Design review: a minibinder against a Hyphomicrobiales invasion protein

This site on an invasion protein from Hyphomicrobiales poses a problem of mixed chemistry. Its strands and loops place nonpolar side chains among glutamines, charged residues and exposed backbone. A binder has to cover the greasy surface without stranding polar groups away from water.

Target sequence: MISLVPGIGAAQAQSGSQTASAASTLPGGASSLNETYRDWRVACAQQGTQKQCVLSQIQSQQNGQRVLAIELNAPSSNAVSGALVLPFGLALDSGVTFQIDEKPAMQPIRFRTCMPGGCLVTVNFDAPTLAALRAGSALKVKATADGGAIAPFSISLQGFGTALDRVGTLSR

Starting binder, 69 residues: QSLRERVLEAVRNDDVEALLRLSGKIGTMNVVVDGEEKIQVFDNATNQFLIAFKKKDLSPEILAILESQ

All structures and binding effects described here are computed, and none is measured. Each step makes a mutation in the parent, meaning the best binder up to that point.

1. Introducing Gln48Glu leaves predicted affinity about unchanged, and the parent stays. On the binder's third strand, either side chain rests against target Phe88 and Gly89. The two are similar in shape, and the added negative charge appears to matter little here.

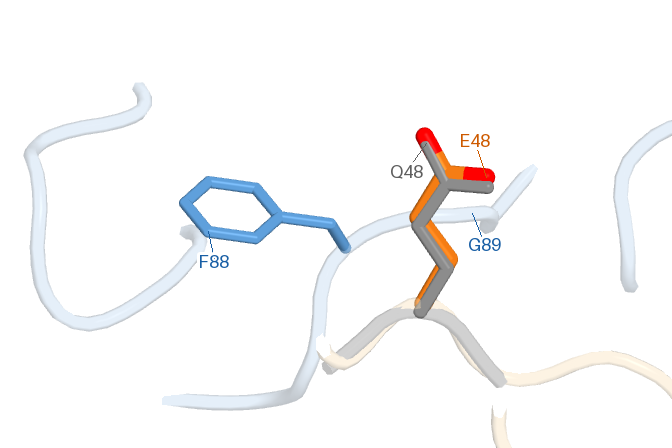
Gln48Glu, with the old side chain in gray, the new one in orange, and target Phe88 and Gly89 in blue. The close-ups each come from a single predicted structure, whose polar contacts are dashed; a bond that most other predictions lack is treated as absent in the text.

2. For the binder carrying Phe42Gln, modelled association is strongly disfavored relative to the parent, so the mutation is dropped. The phenylalanine, on the binder's second strand, lies against target Gln61, Val67 and Pro87. With glutamine, the binder cannot be placed reliably. Losing the ring's nonpolar surface is a plausible cause, though there are no dependable new contacts to compare.

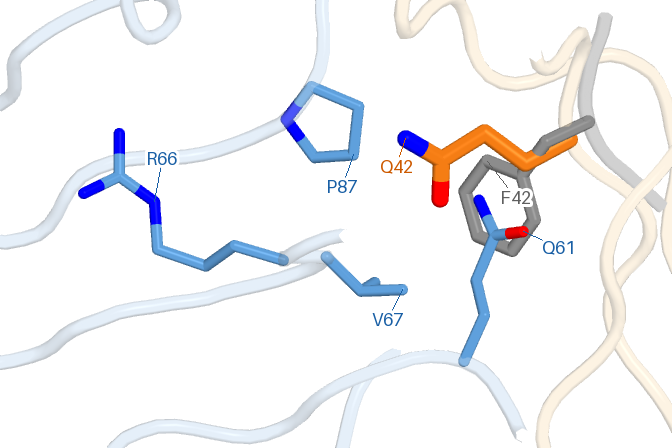
Phe42Gln, shown with target Gln61, Arg66, Val67 and Pro87.

3. With Asn44Lys, binding rises in the model, and this variant becomes the parent. The asparagine, in a binder loop, makes side-chain hydrogen bonds to target Asn63 and Gln65. Lysine gives these up and keeps only the backbone bond to Gln65. Elsewhere, binder Thr28 gains a backbone-to-backbone hydrogen bond with target Gln62, and binder Met29 meets target Ser60. The benefit may therefore come from how the first strand settles, more than from the lysine's own contacts.

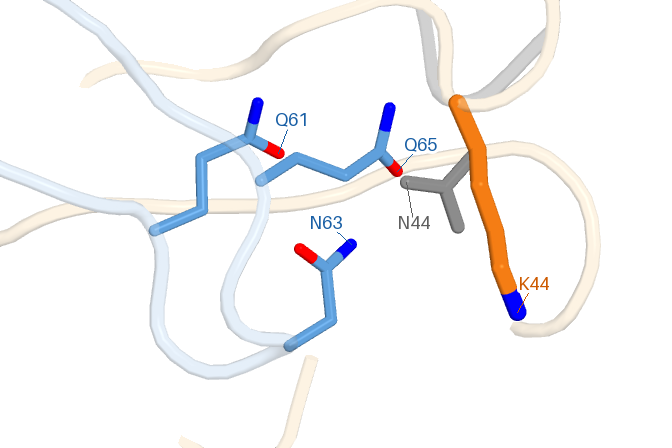
Asn44Lys, shown with target Gln61, Asn63 and Gln65.

4. Variant Gln40Leu is predicted to enhance affinity and is carried forward. On the binder's second strand, glutamine hydrogen-bonds to the backbone of target Pro152 and leans on Phe153. Leucine makes nonpolar contact with both. Covering these rings apparently outweighs losing the hydrogen bond, as well as the contact between binder Val31 and target Phe153.

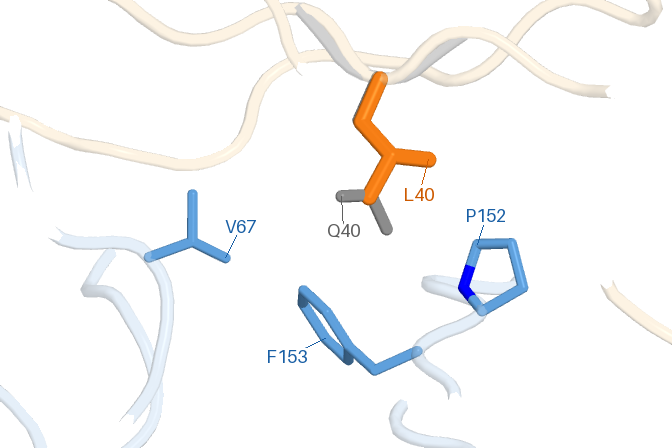
Gln40Leu, shown with target Val67, Pro152 and Phe153.

5. According to the prediction, Gln48Lys makes the binder no better or worse at holding the target, and it is not kept. Lysine lies against target Phe88 and Gly89 just as glutamine does. Neutral, negative and positive side chains fare alike, suggesting that this contact is indifferent to charge.

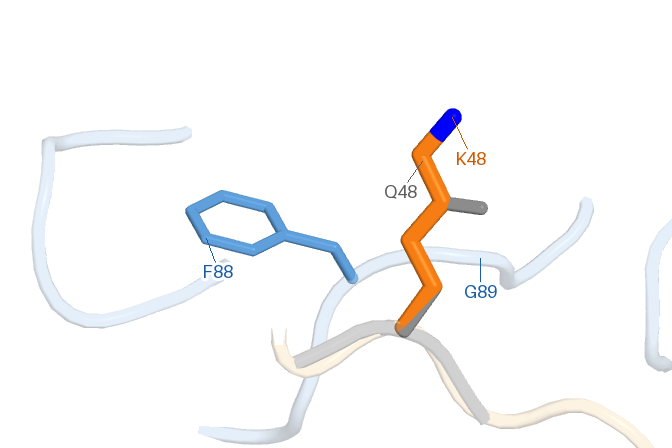
Gln48Lys, shown with target Phe88 and Gly89.

6. Phe49Leu is computed to be strongly unfavorable for binding, and the parent stays. On the binder's third strand, phenylalanine pairs its backbone with that of target Phe88, while its ring sits against Leu90, Ala145 and Ala151. Leucine keeps the backbone hydrogen bond, but its side chain reaches only Ala151. Binder Ala52 also loses touch with target Pro152. Being hydrophobic seems insufficient here without the size to span the patch.

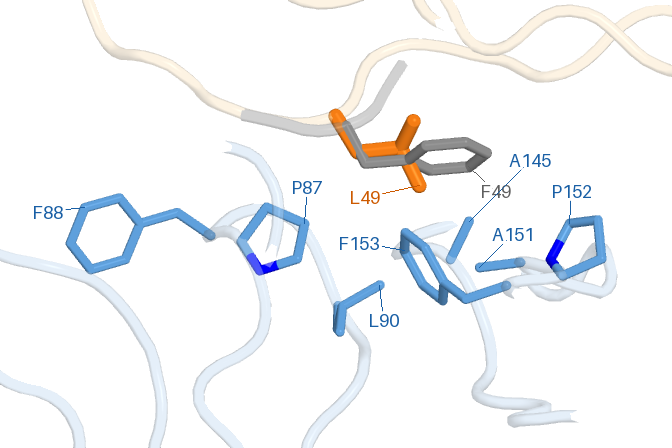
Phe49Leu, shown with target residues including Phe88, Leu90, Ala145, Ala151 and Pro152.

7. Introducing Lys38Trp increases predicted affinity, and it joins Asn44Lys + Gln40Leu in the parent. The lysine, on the binder's second strand, only grazes target Pro152, whereas tryptophan covers both Ile150 and Pro152. Binder Val31 now meets target Phe153 and Ser154, and binder Phe49 reaches target Pro87. The broad indole probably helps by extending the interface over nonpolar surface that lysine leaves open.

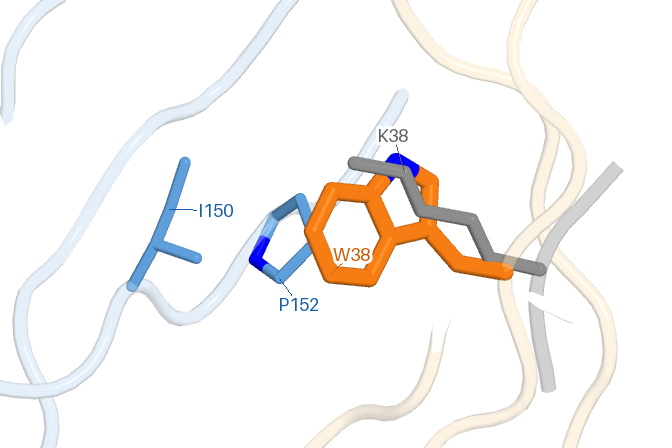
Lys38Trp, shown with target Ile150 and Pro152.

8. For the binder carrying Phe49Tyr, predicted association is on par with the parent, which is retained. Tyrosine preserves the ring contacts with target Pro87, Leu90, Ala145 and Ala151, along with the backbone bond to Phe88. It adds a hydrogen bond to the backbone of target Ile150. That brings no clear gain, perhaps because it only repays the cost of taking the hydroxyl out of water.

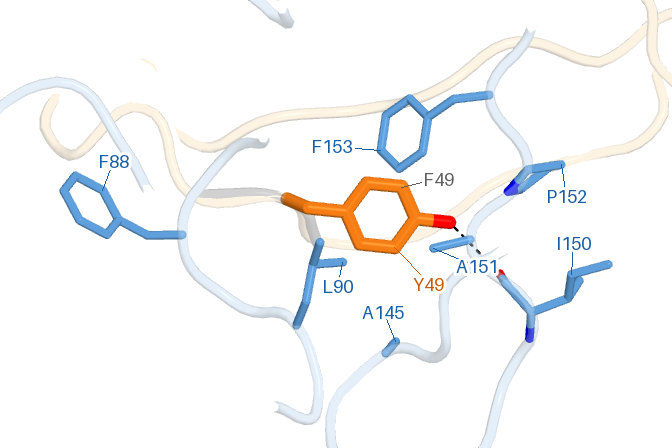
Phe49Tyr, shown with target residues including Phe88, Leu90, Ala145, Ile150 and Ala151.

9. With Phe42Tyr, modelled binding drops sharply, and the mutation is set aside. Tyrosine touches the same target residues as phenylalanine: Gln61, Val67 and Pro87. Binder Met29 and Phe49 gain contacts with target Gln59 and Phe153 respectively, but binder Thr28 loses its backbone bond to target Gln62. The hydroxyl may be hard to accommodate here, disturbing the neighboring strand.

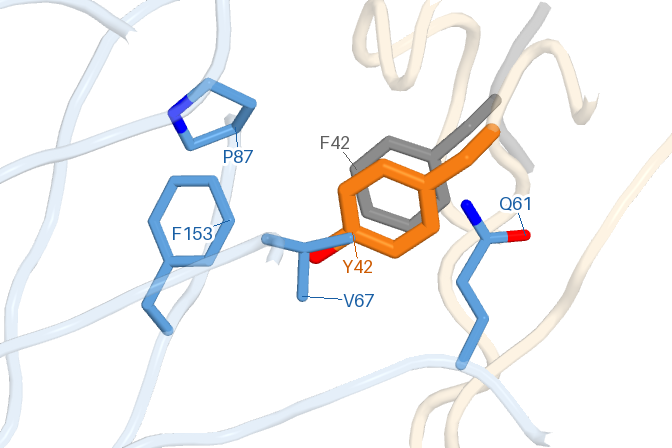
Phe42Tyr, shown with target Gln61, Val67, Pro87 and Phe153.

10. Variant Asp34Leu is predicted to lower affinity greatly and is not kept. The aspartate, in a binder loop, rests against target Lys140 and forms salt bridges with Lys140 and Lys142, despite the like charge of target Glu102 nearby. With leucine the binder shifts, and the new side chain lies against target Pro152 and Phe153. Binder Asn30 and Asn47 gain contacts with target Gln65, as does binder Val32 with target Gln61. However, binder Thr28, Met29 and Val31 lose their respective contacts with target Gln62, Val67 and Phe153. The salt bridges likely help hold the binder in position.

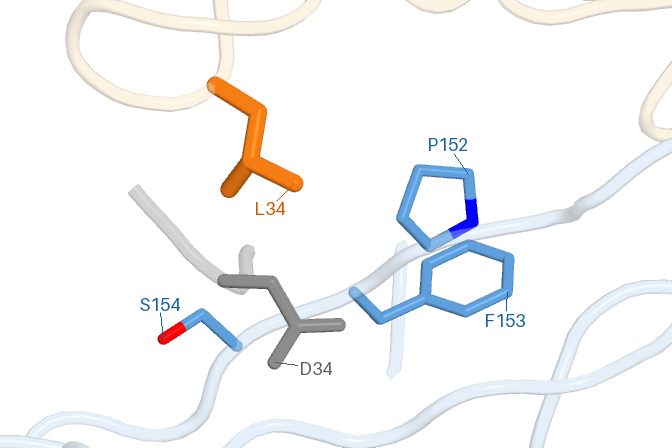
Asp34Leu, with the old binder laid onto the new pose beside target Pro152, Phe153 and Ser154.

11. According to the prediction, Phe42Gln, now made in the current parent, leaves the binder far worse at holding the target, and it is again dropped. Glutamine keeps the contact with target Pro87 but loses Gln61 and Val67. Binder Phe49 gains target Phe153, while the backbone bond from binder Thr28 to target Gln62 disappears. The mutations adopted since step 2 do not seem to make this ring dispensable.

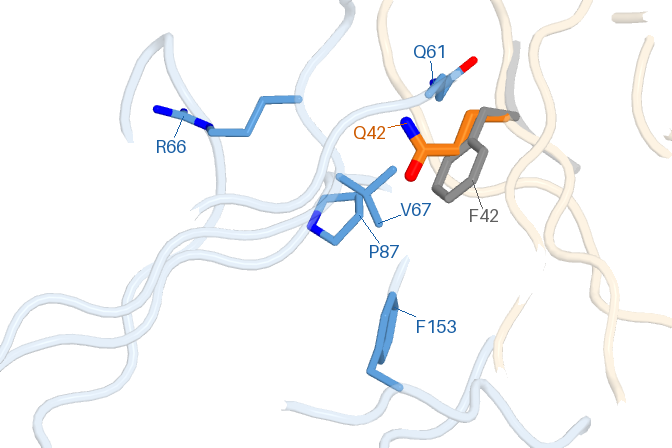
Phe42Gln, shown with target Gln61, Arg66, Val67, Pro87 and Phe153.

12. Glu67Arg is computed to be strongly unfavorable for binding, so the parent stands. The glutamate, on the binder's third helix, makes only glancing contact with target Gln62. The arginine variant has a backbone hydrogen bond to that residue, and the contacts do not explain the decline. Reversing the charge could affect the binder's own helix, but that is conjecture.

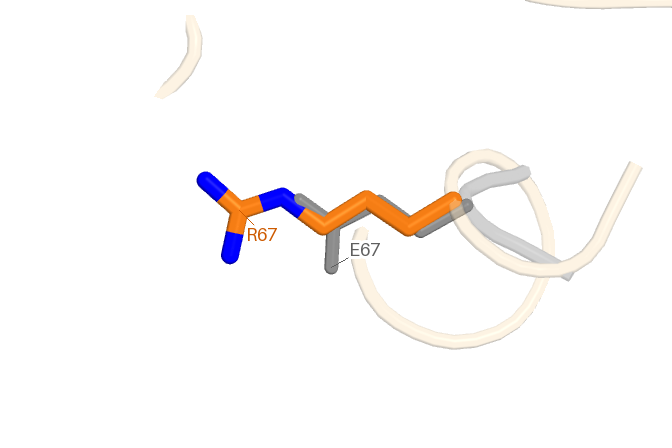
Glu67Arg, with no target residue close enough to be drawn.

13. Introducing Thr28His leaves expected affinity about the same, and threonine stays. On the binder's first strand, both residues make the backbone-to-backbone hydrogen bond with target Gln62. Histidine also lays its side chain against Gln62, to no evident benefit. This position seems to contribute mainly through its backbone.

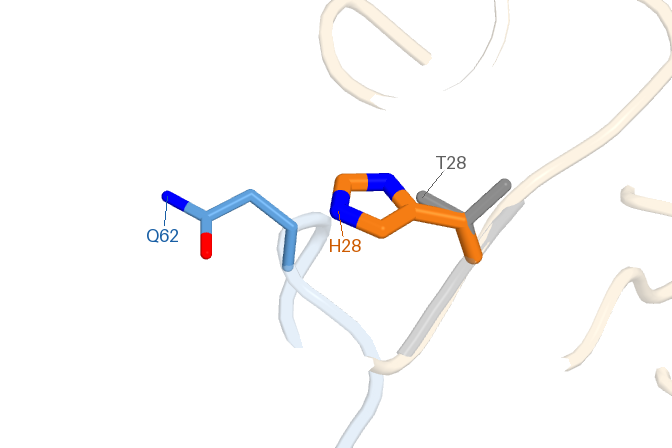
Thr28His, shown with target Gln62.

14. For the binder carrying Phe42Trp, computed association is strongly disfavored, and the parent is retained. Tryptophan keeps the contacts with target Gln61, Val67 and Pro87 and adds Phe153. Binder Arg4, Asn47 and Phe49 gain contacts with target Asp146, Gln65 and Phe153 respectively. Against that, binder Thr28 loses its bond to target Gln62, and binder Val31 and Gln48 part from target Phe153 and Gly89. Taken with glutamine and tyrosine, this suggests a space suited to phenylalanine's size and lack of polar groups.

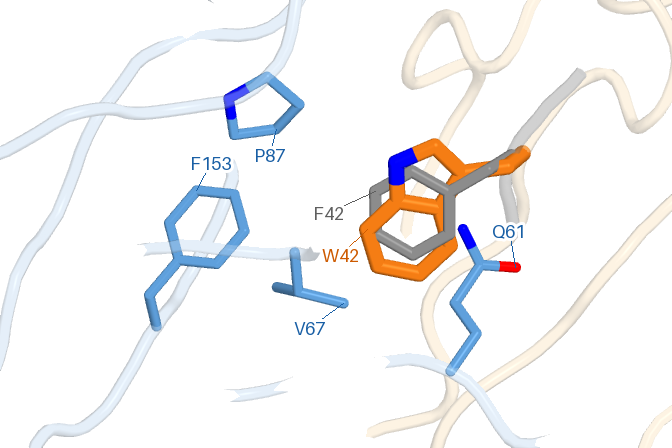
Phe42Trp, shown with target Gln61, Val67, Pro87 and Phe153.

15. With Phe49Gly, binding falls steeply in the model, and the mutation is discarded. Glycine removes the ring that meets target Pro87, Leu90, Ala145 and Ala151, and no trustworthy bound arrangement emerges. As with leucine, lost nonpolar contact is the likely cause. Glycine's flexibility may also loosen the strand that pairs with target Phe88.

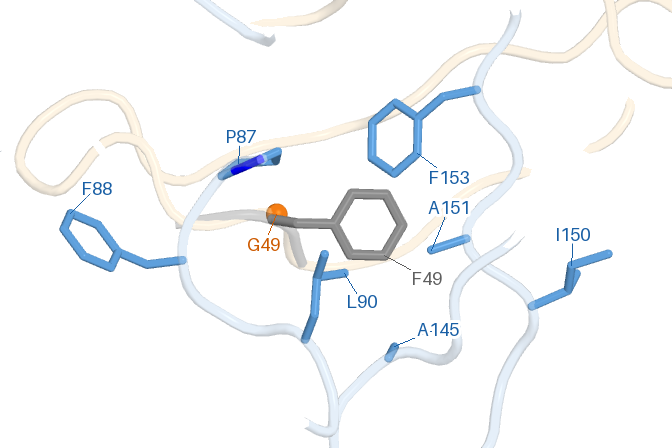
Phe49Gly laid onto the earlier design's pose, with target residues including Pro87, Phe88, Leu90, Ala145 and Ala151.

The best design overall is the parent from step 7, carrying Lys38Trp + Gln40Leu + Asn44Lys. It is predicted to bind far better than the starting binder, and its interface is modelled with confidence.

Final sequence: QSLRERVLEAVRNDDVEALLRLSGKIGTMNVVVDGEEWILVFDKATNQFLIAFKKKDLSPEILAILESQ

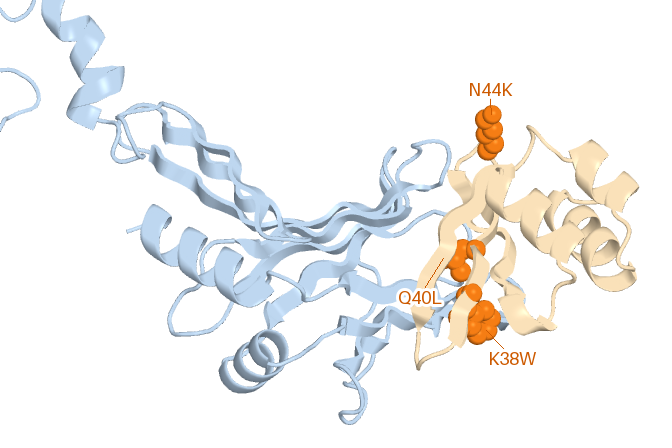
The whole final complex, with the target in pale blue, the binder in pale orange, and side chains that differ from the start as orange spheres.

The predictions favor a binder whose strands present two aromatic anchors. Binder position 42 needs phenylalanine, among the residues tried, against target Gln61, Val67 and Pro87. Binder position 49 accepts phenylalanine or tyrosine across target Pro87, Leu90, Ala145 and Ala151. Beside these anchors, binder Trp38 and Leu40 improve predicted binding, probably by covering target Ile150, Pro152 and Phe153.

Around this nonpolar center, the predictions favor binder Asp34 paired with target Lys140 and Lys142, and lysine over asparagine at binder position 44. The backbone hydrogen bonds to target Gln62, Gln65 and Phe88 look worth preserving, although no step isolates their value. Binder position 48 tolerates either charge, and position 28 tolerates histidine.

The changes to avoid in the binder, by prediction, are shrinking residue 49, making residue 42 larger or more polar, trading Asp34 for a nonpolar side chain, and replacing Glu67 with arginine. Added contacts alone are a poor guide, since several variants gain them while predicted binding holds level or falls.